Nanobody variants against the pyocin activator protein PrtN

The starting design is a 124-residue nanobody: EVQLVESGGGVVQPGGSLRLSCAASGFTLSSYPMYWYRQAAGIERELIAAIFPTGLTEYVDSVKGRFTISRDNSENTMYLQMNSLRAEDTGLYYCARNDSLYGPVQSGKRLLSWGQGTLVTVSS

Its target is PrtN from Morganellaceae: MIKTKNEPHILPAVKPYSQQLYDLYQVAQFLKENGDSPTDILEKMRNKHYPTPNSLIKGGERYKQAPWTLEEVVDLLDIQALNHDIEYLNKLSNRKK

The two are predicted to dock like this:
């Protein structure tokens, strides 16, 4: 494994919900590299019915009532915001449903 | 040792279908982001599809709706189902593993392990 210290680093996702969030980041990054704007990404996330970052962070039991927001797309692609949420989810030992 | 072996390439007419396979060994395929790339002669390899550990998939626009990436974790094998093939789909198709589970995902910064490729030719 060779990685330069100048590249952005994403914290390891070591729990199921942090892995789901990381995969959503990878989807969004894939779409961005394909030329999609944030609003294009938002529409595609909604159309595929992907779980929202807020539903993963605040509780996974209630996906159906909260559509993706543009803020969620923007924050997902902000490495600092992403790492904050990954770290939170990795430490969340009491998460129930 | 990580190994990726592509198969299923061949010659087909426009509108035809092919199913490519990528047999993986030395690692658990479902634990890594996995990709299909293609390369036409004289052009840089182009990322066309991805499957992520949780099963989410994405495609570039030029293949969306025609190509389907999937995997069979019990066989440690990834697939690319290609339908409605066009002449511009001709090229060498590679599977790739993202060697970094949590590193950068931008295409110019990924550290990838590659197979040797399987040739797809679409001609009338």
């Amino acid at each position: 494994m060779i990685k330069t210290k100048n590249e952005p680093h994403i914290l390891p996702a070591v729990k199921p919900y942090s892995q789901q969030l990381y995969d959503l980041y990878q989807v969004a990054q894939f779409l961005k590299e394909n030329g999609d704007s944030p609003t294009d990404i938002l529409e595609k996330m909604r159309n595929k019915h992907y779980p929202t970052p807020n539903s993963l962070i605040k509780g996974g039991e209630r996906y159906k009532q909260a559509p993706w927001t543009l803020e969620e797309v923007v924050d997902l692609l902000d490495i600092q915001a992403l790492n904050h949420d990954i770290e939170y989810l990795n430490k969340l030992s009491n998460r129930k449903k | 040792e990580v190994q990726l072996v592509e198969s299923g390439g061949g010659v087909v007419q426009p509108g035809g279908s092919l199913r490519l396979s990528c047999a993986a060994s030395g690692f658990t395929l479902s634990s890594y982001p996995m990709y299909w790339y293609r390369q036409a002669a004289g052009i840089e390899r182009e990322l066309i599809a991805a499957i992520f550990p949780t099963g989410l998939t994405e495609y570039v626009d030029s293949v969306k709706g025609r190509f389907t990436i999937s995997r069979d974790n019990s066989e440690n094998t990834m697939y690319l189902q290609m339908n409605s093939l066009r002449a511009e789909d001709t090229g060498l198709y590679y599977c790739a593993r993202n060697d970094s589970l949590y590193g950068p995902v931008q295409s110019g910064k990924r550290l990838l392990s590659w197979g040797q490729g399987t040739l797809v030719t679409v001609s009338s």

Numbering is sequential along each chain and follows no antibody scheme. All structures and binding effects here are predictions, not measurements, and may be mistaken.

The nanobody lays CDR2 along a target helix, with Phe52, Thr54, Leu56 and Glu58 covering the face from target Gln19 to Leu31. Binder Leu47, Ala50 and Val60 gather around target Phe30. From CDR3, Tyr102 rests against target Pro12, Ala13 and Tyr22. Salt bridges join binder Glu58, Asp61 and Arg110 to target Lys48, Lys44 and Glu33, respectively. Each mutant is built on and compared with the parent sequence, meaning the best design so far.

1. From what the model says, A50Y+P53Y likely diminishes binding. In the parent sequence, Ala50 sits against target Phe30, while Pro53 only grazes target Gln19 and Asp23. The mutant has no reliable pose, so its contacts are unknown. Crowding by the much larger rings is plausible, but neither edit can be singled out. Both are dropped.

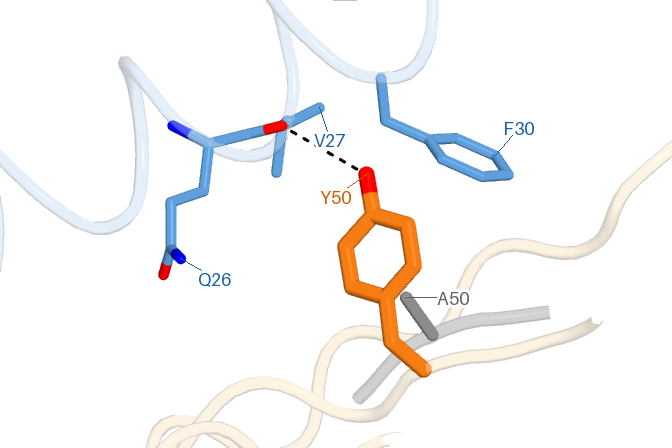
A50Y, with the old side chain in gray, the new one in orange, and target Gln26, Val27 and Phe30 in blue. Here and below, any dashes link polar atoms that lie close in one sampled model; some don't hold up in repeat predictions, and the text doesn't count them.

2. Q106Y+L111Q: a worse binder, by prediction. Both sites lie in CDR3, where Gln106 brushes target Gln29 and Glu33 and Leu111 makes no lasting contact. The model cannot place the mutant with confidence, and such sparse original contacts do not explain the loss. The parent sequence stays.

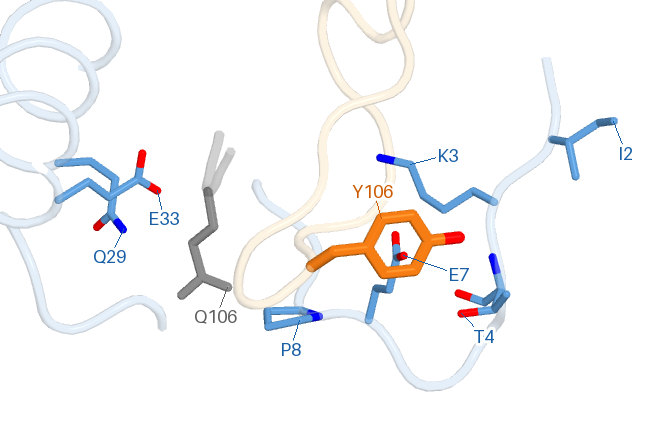
Q106Y, overlaid on the parent sequence's pose, near target Glu7, Pro8, Gln29 and Glu33.

3. Against the target, the F52Y+N98Q mutant is predicted to perform far better than the parent sequence. In CDR2, Tyr52 keeps the ring's packing against target Asp23, Gln26 and Val27 and adds a hydrogen bond to the Gln26 backbone. In CDR3, Gln98, a methylene longer than the unengaged asparagine, also bonds to target Gln26. Elsewhere, the binder's Val105 backbone gains a bond to target Tyr25, while binder Tyr102 stops packing against target Ala13. Better polar pairing around Gln26 probably drives the gain, though the edits' shares are unknown. Both are carried forward.

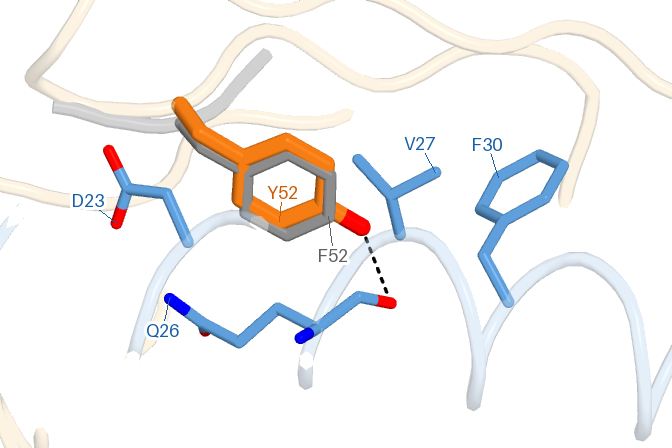
F52Y beside target Asp23, Gln26, Val27 and Phe30.

4. As modelled, Y52F+L111K renders the binder less sticky toward the target. Phe52 packs against the same residues as tyrosine but lacks the hydroxyl and loses the bond to the target's Gln26 backbone. Binder position 111 has no steady contact before or after. The lost bond is the likelier cause, although an indirect effect of Lys111 remains possible. Neither edit is kept.

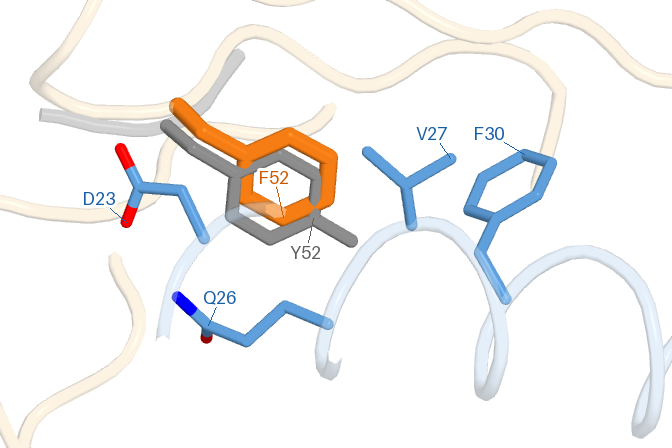
Y52F with target Asp23, Gln26, Val27 and Phe30.

5. The model suggests that Y52R+T54Y greatly diminishes binding. In the parent sequence, Thr54 nestles against target Gln19, Gln20 and Asp23, bonding to Asp23 through both backbone and side chain, and Tyr52 lies along the same helix. No dependable pose emerges for the mutant. A bulky ring may not fit the threonine's place, and flexible arginine may be a poor substitute for an aromatic face. The pair is discarded.

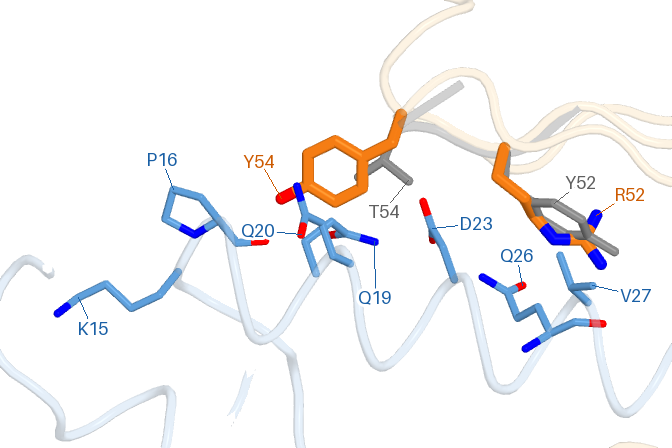
T54Y and Y52R, overlaid on the parent sequence's pose, with target Gln19, Gln20, Asp23, Gln26 and Val27.

6. V105H+Q106H: a weaker predicted binder. Val105 in CDR3 packs against target Tyr25, Gln26 and Gln29 and bonds to Tyr25 through its backbone, whereas His105 retains only the Tyr25 packing. His106 gains packing and a hydrogen bond with target Glu7, and binder Gln98 and Tyr102 pick up contacts with target Tyr22. However, binder Ser107 loses its backbone bond to target Glu33. The additions apparently fail to offset a looser hold on the helix, and the parent sequence stands.

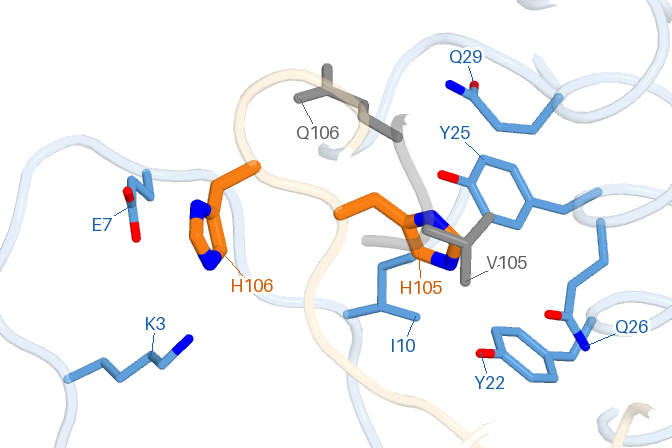
V105H and Q106H among target Glu7, Tyr22, Tyr25, Gln26 and Gln29.

7. The Q98N+P104M mutant is computed to perform far worse than the parent sequence. The shorter Asn98 loses the hydrogen bond to target Gln26, and Met104 trades proline's packing against target Pro8 for a backbone bond to target Tyr22. Binder Tyr52, Leu56 and Val105 each lose some packing, though Glu58 gains a bond to target Tyr50. Shorter reach at 98, a less rigid CDR3, or both could be responsible. Both edits are dropped.

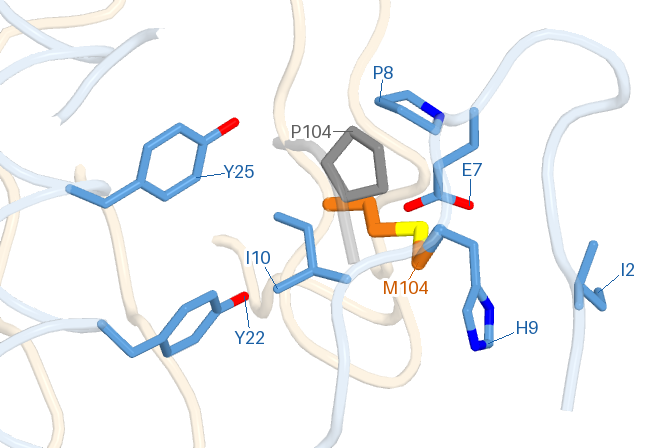
P104M near target Pro8, Ile10, Tyr22 and Tyr25.

8. In the prediction, P53A+T57Y makes the binder stickier toward the target. Alanine has the backbone NH that proline lacks, and binder position 53 now makes a backbone hydrogen bond to target Asp23. Tyr57 keeps threonine's backbone bonds to target Lys48 and Tyr50, while binder Glu58 loses its packing against target Val27. The new bond may help, but its effect cannot be separated from that of the tyrosine. Both CDR2 edits enter the parent sequence.

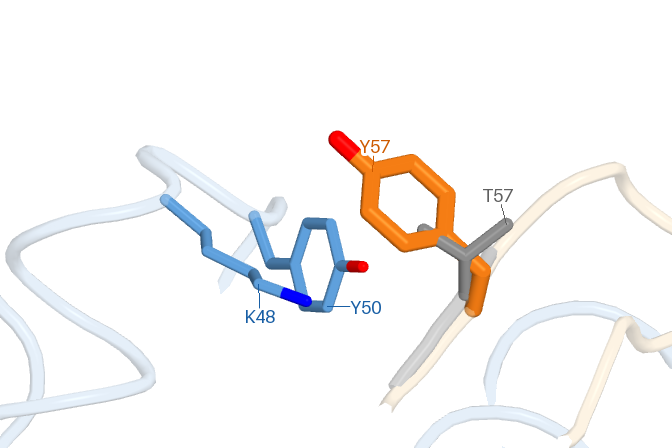
T57Y beside target Lys48 and Tyr50.

9. According to the model, A53V+G103E likely enhances binding. Val53 keeps the backbone bond to target Asp23 and adds packing against target Gln19. Glu103 gives up glycine's backbone bond to target Tyr22 and only skims the surface, and binder Val105 slips off target Gln26. Binder Tyr102, however, gains backbone pairing with target Ile10, plus packing against target Ala13 and a bond to its backbone. Part of the benefit may therefore come from a reseated CDR3. Both edits are kept.

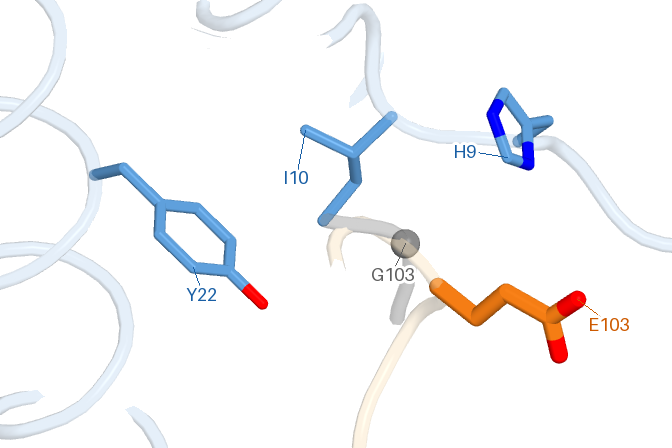
G103E near target His9, Ile10 and Tyr22.

10. V53H+Y57I: no real change in predicted binding. His53 preserves valine's contacts and adds a hydrogen bond to target Gln19, and binder Glu103 gains one to target His9. Ile57 still bonds to target Tyr50 but loses the packing and backbone bond with target Lys48, which now lies near the like-charged binder Lys64. Gains and losses may cancel. The parent sequence is retained.

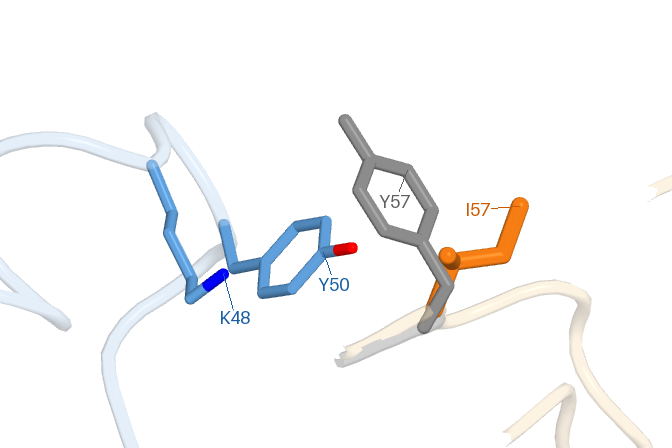
Y57I with target Lys48 and Tyr50.

11. Against the target, the L56F+E103S mutant is expected to perform on par with the parent sequence. Like leucine, Phe56 covers target Asp23, Leu24 and Tyr50, but it exchanges Val27 for Gln20 and Pro51. This patch seems to accept either hydrophobic shape. Binder Ser103 stays as peripheral as the glutamate. Neither edit is adopted.

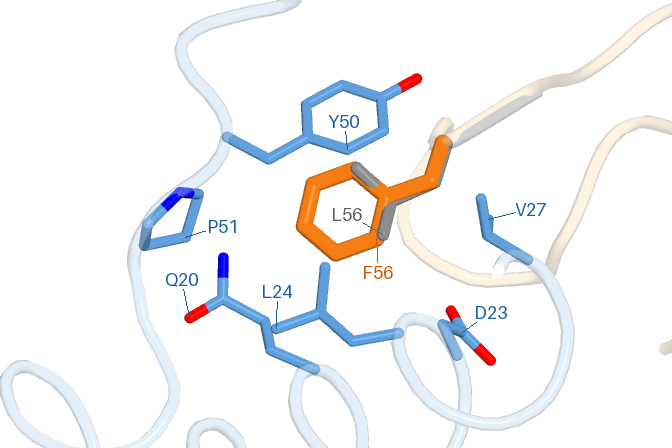
L56F among target Gln20, Asp23, Leu24, Val27, Tyr50 and Pro51.

12. As computed, V53P+Q106I leaves the binder about as sticky as before. Pro53 loses the packing against target Gln19 and the backbone bond to target Asp23. Binder position 106 remains unengaged, and Pro104 gains packing against target Ile10. The bond at 53 thus appears dispensable or compensated here, which cautions against crediting it for the gain in mutant 8. The parent sequence is unchanged.

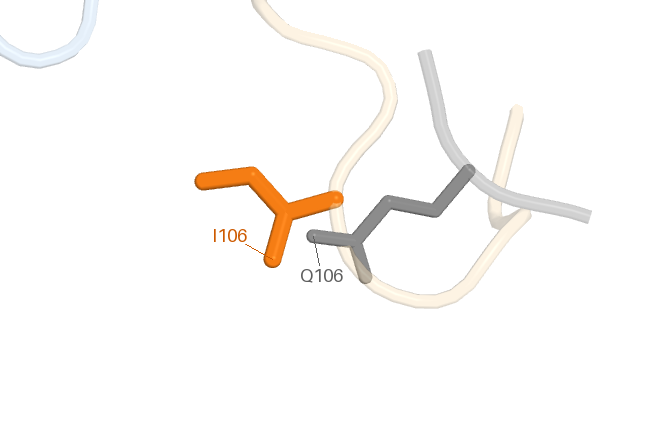
Q106I, with the parent sequence overlaid on the mutant's pose and no target residue near enough to draw.

13. From what the model says, E58L+E103N likely diminishes binding sharply. Glu58 in CDR2 lies against target Val27, Phe30 and Leu31 and pairs its charge with target Lys48. Leucine keeps the Val27 and Phe30 packing but loses Leu31 and the salt bridge. Binder Ala50 also leaves target Phe30, and binder Tyr52 and Tyr57 lose their bonds to target Gln26 and Lys48. Asn103 gains a bond to target His9. Since position 103 seems to tolerate serine, the missing charge at 58 is the stronger suspect. Both edits are discarded.

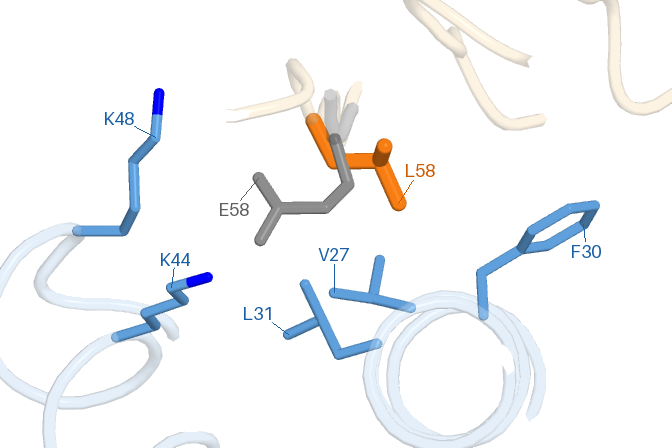
E58L with target Val27, Phe30, Leu31, Lys44 and Lys48.

14. Y52R+Y57F: a much worse binder in the model. The parent sequence has Tyr52 against the target helix and Tyr57 against target Lys48, but the mutant's placement is too uncertain to read contacts from. Phenylalanine preserves the ring at 57, whereas arginine removes it at 52 and also features in the large loss of mutant 5. Suspicion falls on Arg52, and neither edit is kept.

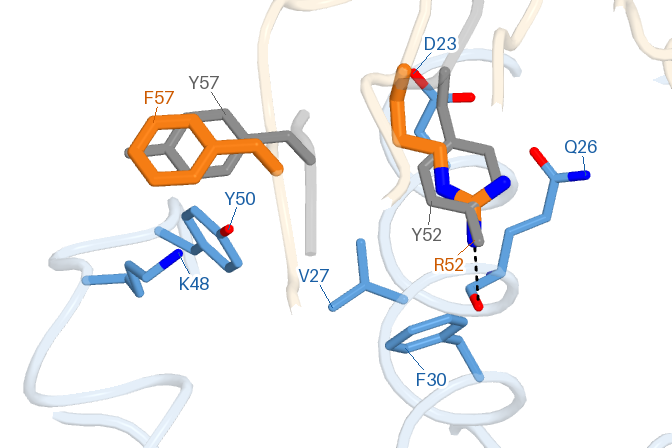
Y52R and Y57F with target Asp23, Gln26, Val27, Phe30, Lys48 and Tyr50.

15. The P104Y+G108K mutant is predicted to perform about as well as the parent sequence. In CDR3, Tyr104 extends proline's contact with target Pro8 to Ile10, Tyr25 and Ile79, while position 108 has no steady partner either way. The broader packing brings no evident benefit, perhaps because proline's rigidity is lost. The parent sequence stays.

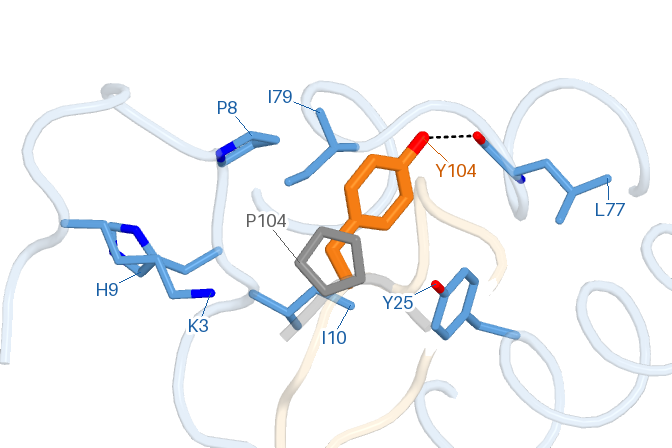
P104Y among target Pro8, Ile10, Tyr25 and Ile79.

16. By the model's estimate, Y57F+K109Y renders the binder no more or less sticky. Phe57 reproduces the backbone bonds to target Lys48 and Tyr50 and the packing against Lys48, so the hydroxyl looks unnecessary. This also supports blaming Arg52 in mutant 14. Binder position 109 holds no stable contact with either side chain. Neither edit is carried forward.

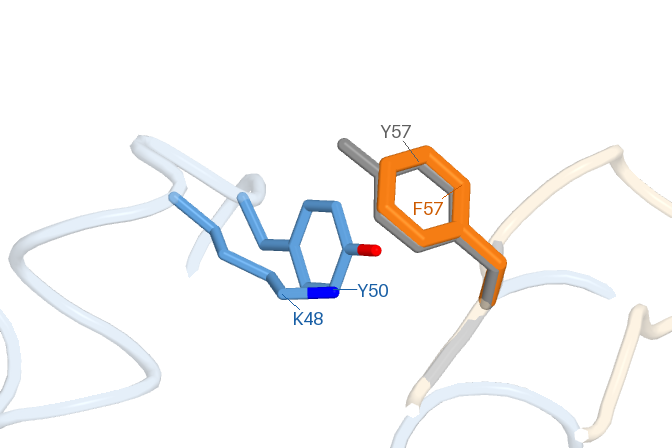
Y57F beside target Lys48 and Tyr50.

17. The model indicates that V105I+G108E likely has little effect on binding. Ile105 rests against target Gln29 just as valine does, and its extra carbon finds no new partner. Binder position 108 remains out of steady contact, consistent with its tolerating either charge. The parent sequence stands.

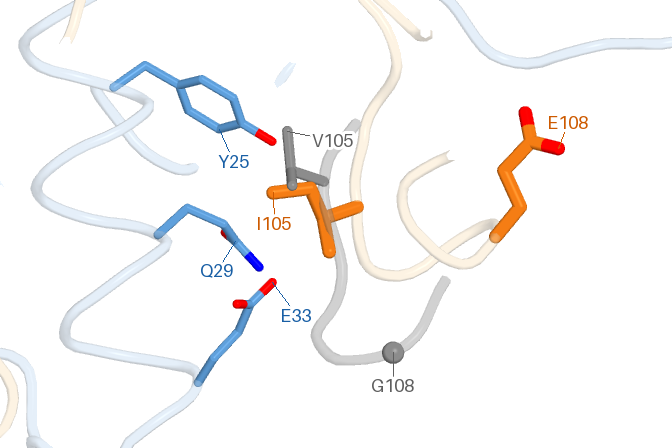
V105I and G108E with target Tyr25, Gln29 and Glu33.

18. A50F+Y59L: a far weaker binder, as predicted. Phe50 meets target Val27 instead of Phe30, and Leu59 loses tyrosine's faint contact with Phe30. Binder Tyr52 and Tyr57 lose their hydrogen bonds to target Gln26 and Lys48. A large ring at 50 may push CDR2 out of position, which would also fit mutant 1, though neither mutant isolates it. Both edits are dropped.

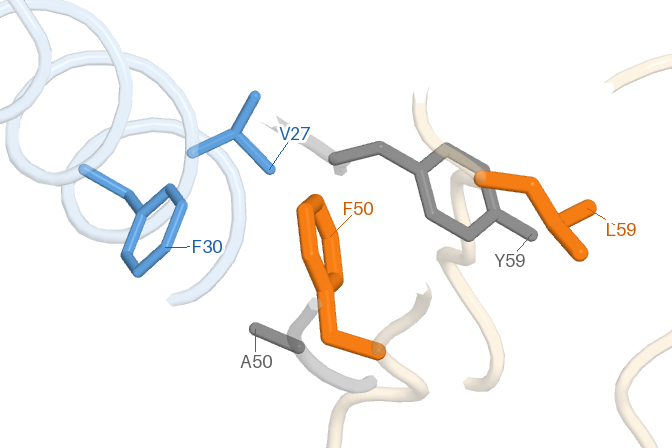
A50F and Y59L near target Val27 and Phe30.

The best design overall is mutant 9: EVQLVESGGGVVQPGGSLRLSCAASGFTLSSYPMYWYRQAAGIERELIAAIYVTGLYEYVDSVKGRFTISRDNSENTMYLQMNSLRAEDTGLYYCARQDSLYEPVQSGKRLLSWGQGTLVTVSS

It carries F52Y+P53V+T57Y+N98Q+G103E relative to the start and is predicted to bind far better, with a confidently modelled interface.

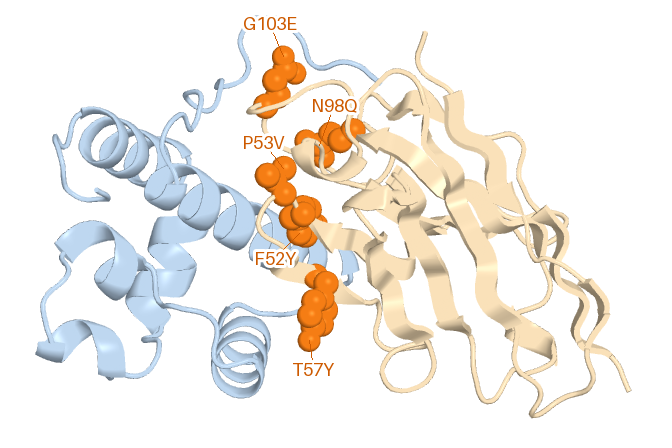
The whole final complex, with the target in pale blue, the binder in pale orange and the side chains that differ from the start as orange spheres.

The predictions favor a binder whose CDR2 fits closely along the target helix from Gln19 to Leu31. On the binder, that means tyrosine at 52 for packing and a bond to the target's Gln26 backbone, compact, polar threonine at 54 for target Asp23, and leucine or phenylalanine at 56. Glutamate at 58 pairs with target Lys48, and a small residue at 50 joins Leu47 and Val60 around target Phe30. Binder position 57 bonds through its backbone and accepts tyrosine or phenylalanine, while 53 tolerates several shapes. Binder Asp61 and Arg110 retain their salt bridges, though no mutant tests them.

In CDR3, the predictions favor Tyr102 seated against the target loop from Ile10 to Ala13, and valine or isoleucine at 105 against target Gln29. Glutamine at 98 appears preferable to asparagine, although it never changes alone and its bond to target Gln26 is not among the final contacts. Binder positions 108 and 109 seem to offer little. The models argue against bulky rings at 50 or 54, arginine at 52, and removing the hydroxyl at 52 or the charge at 58, with each warning inferred from paired edits.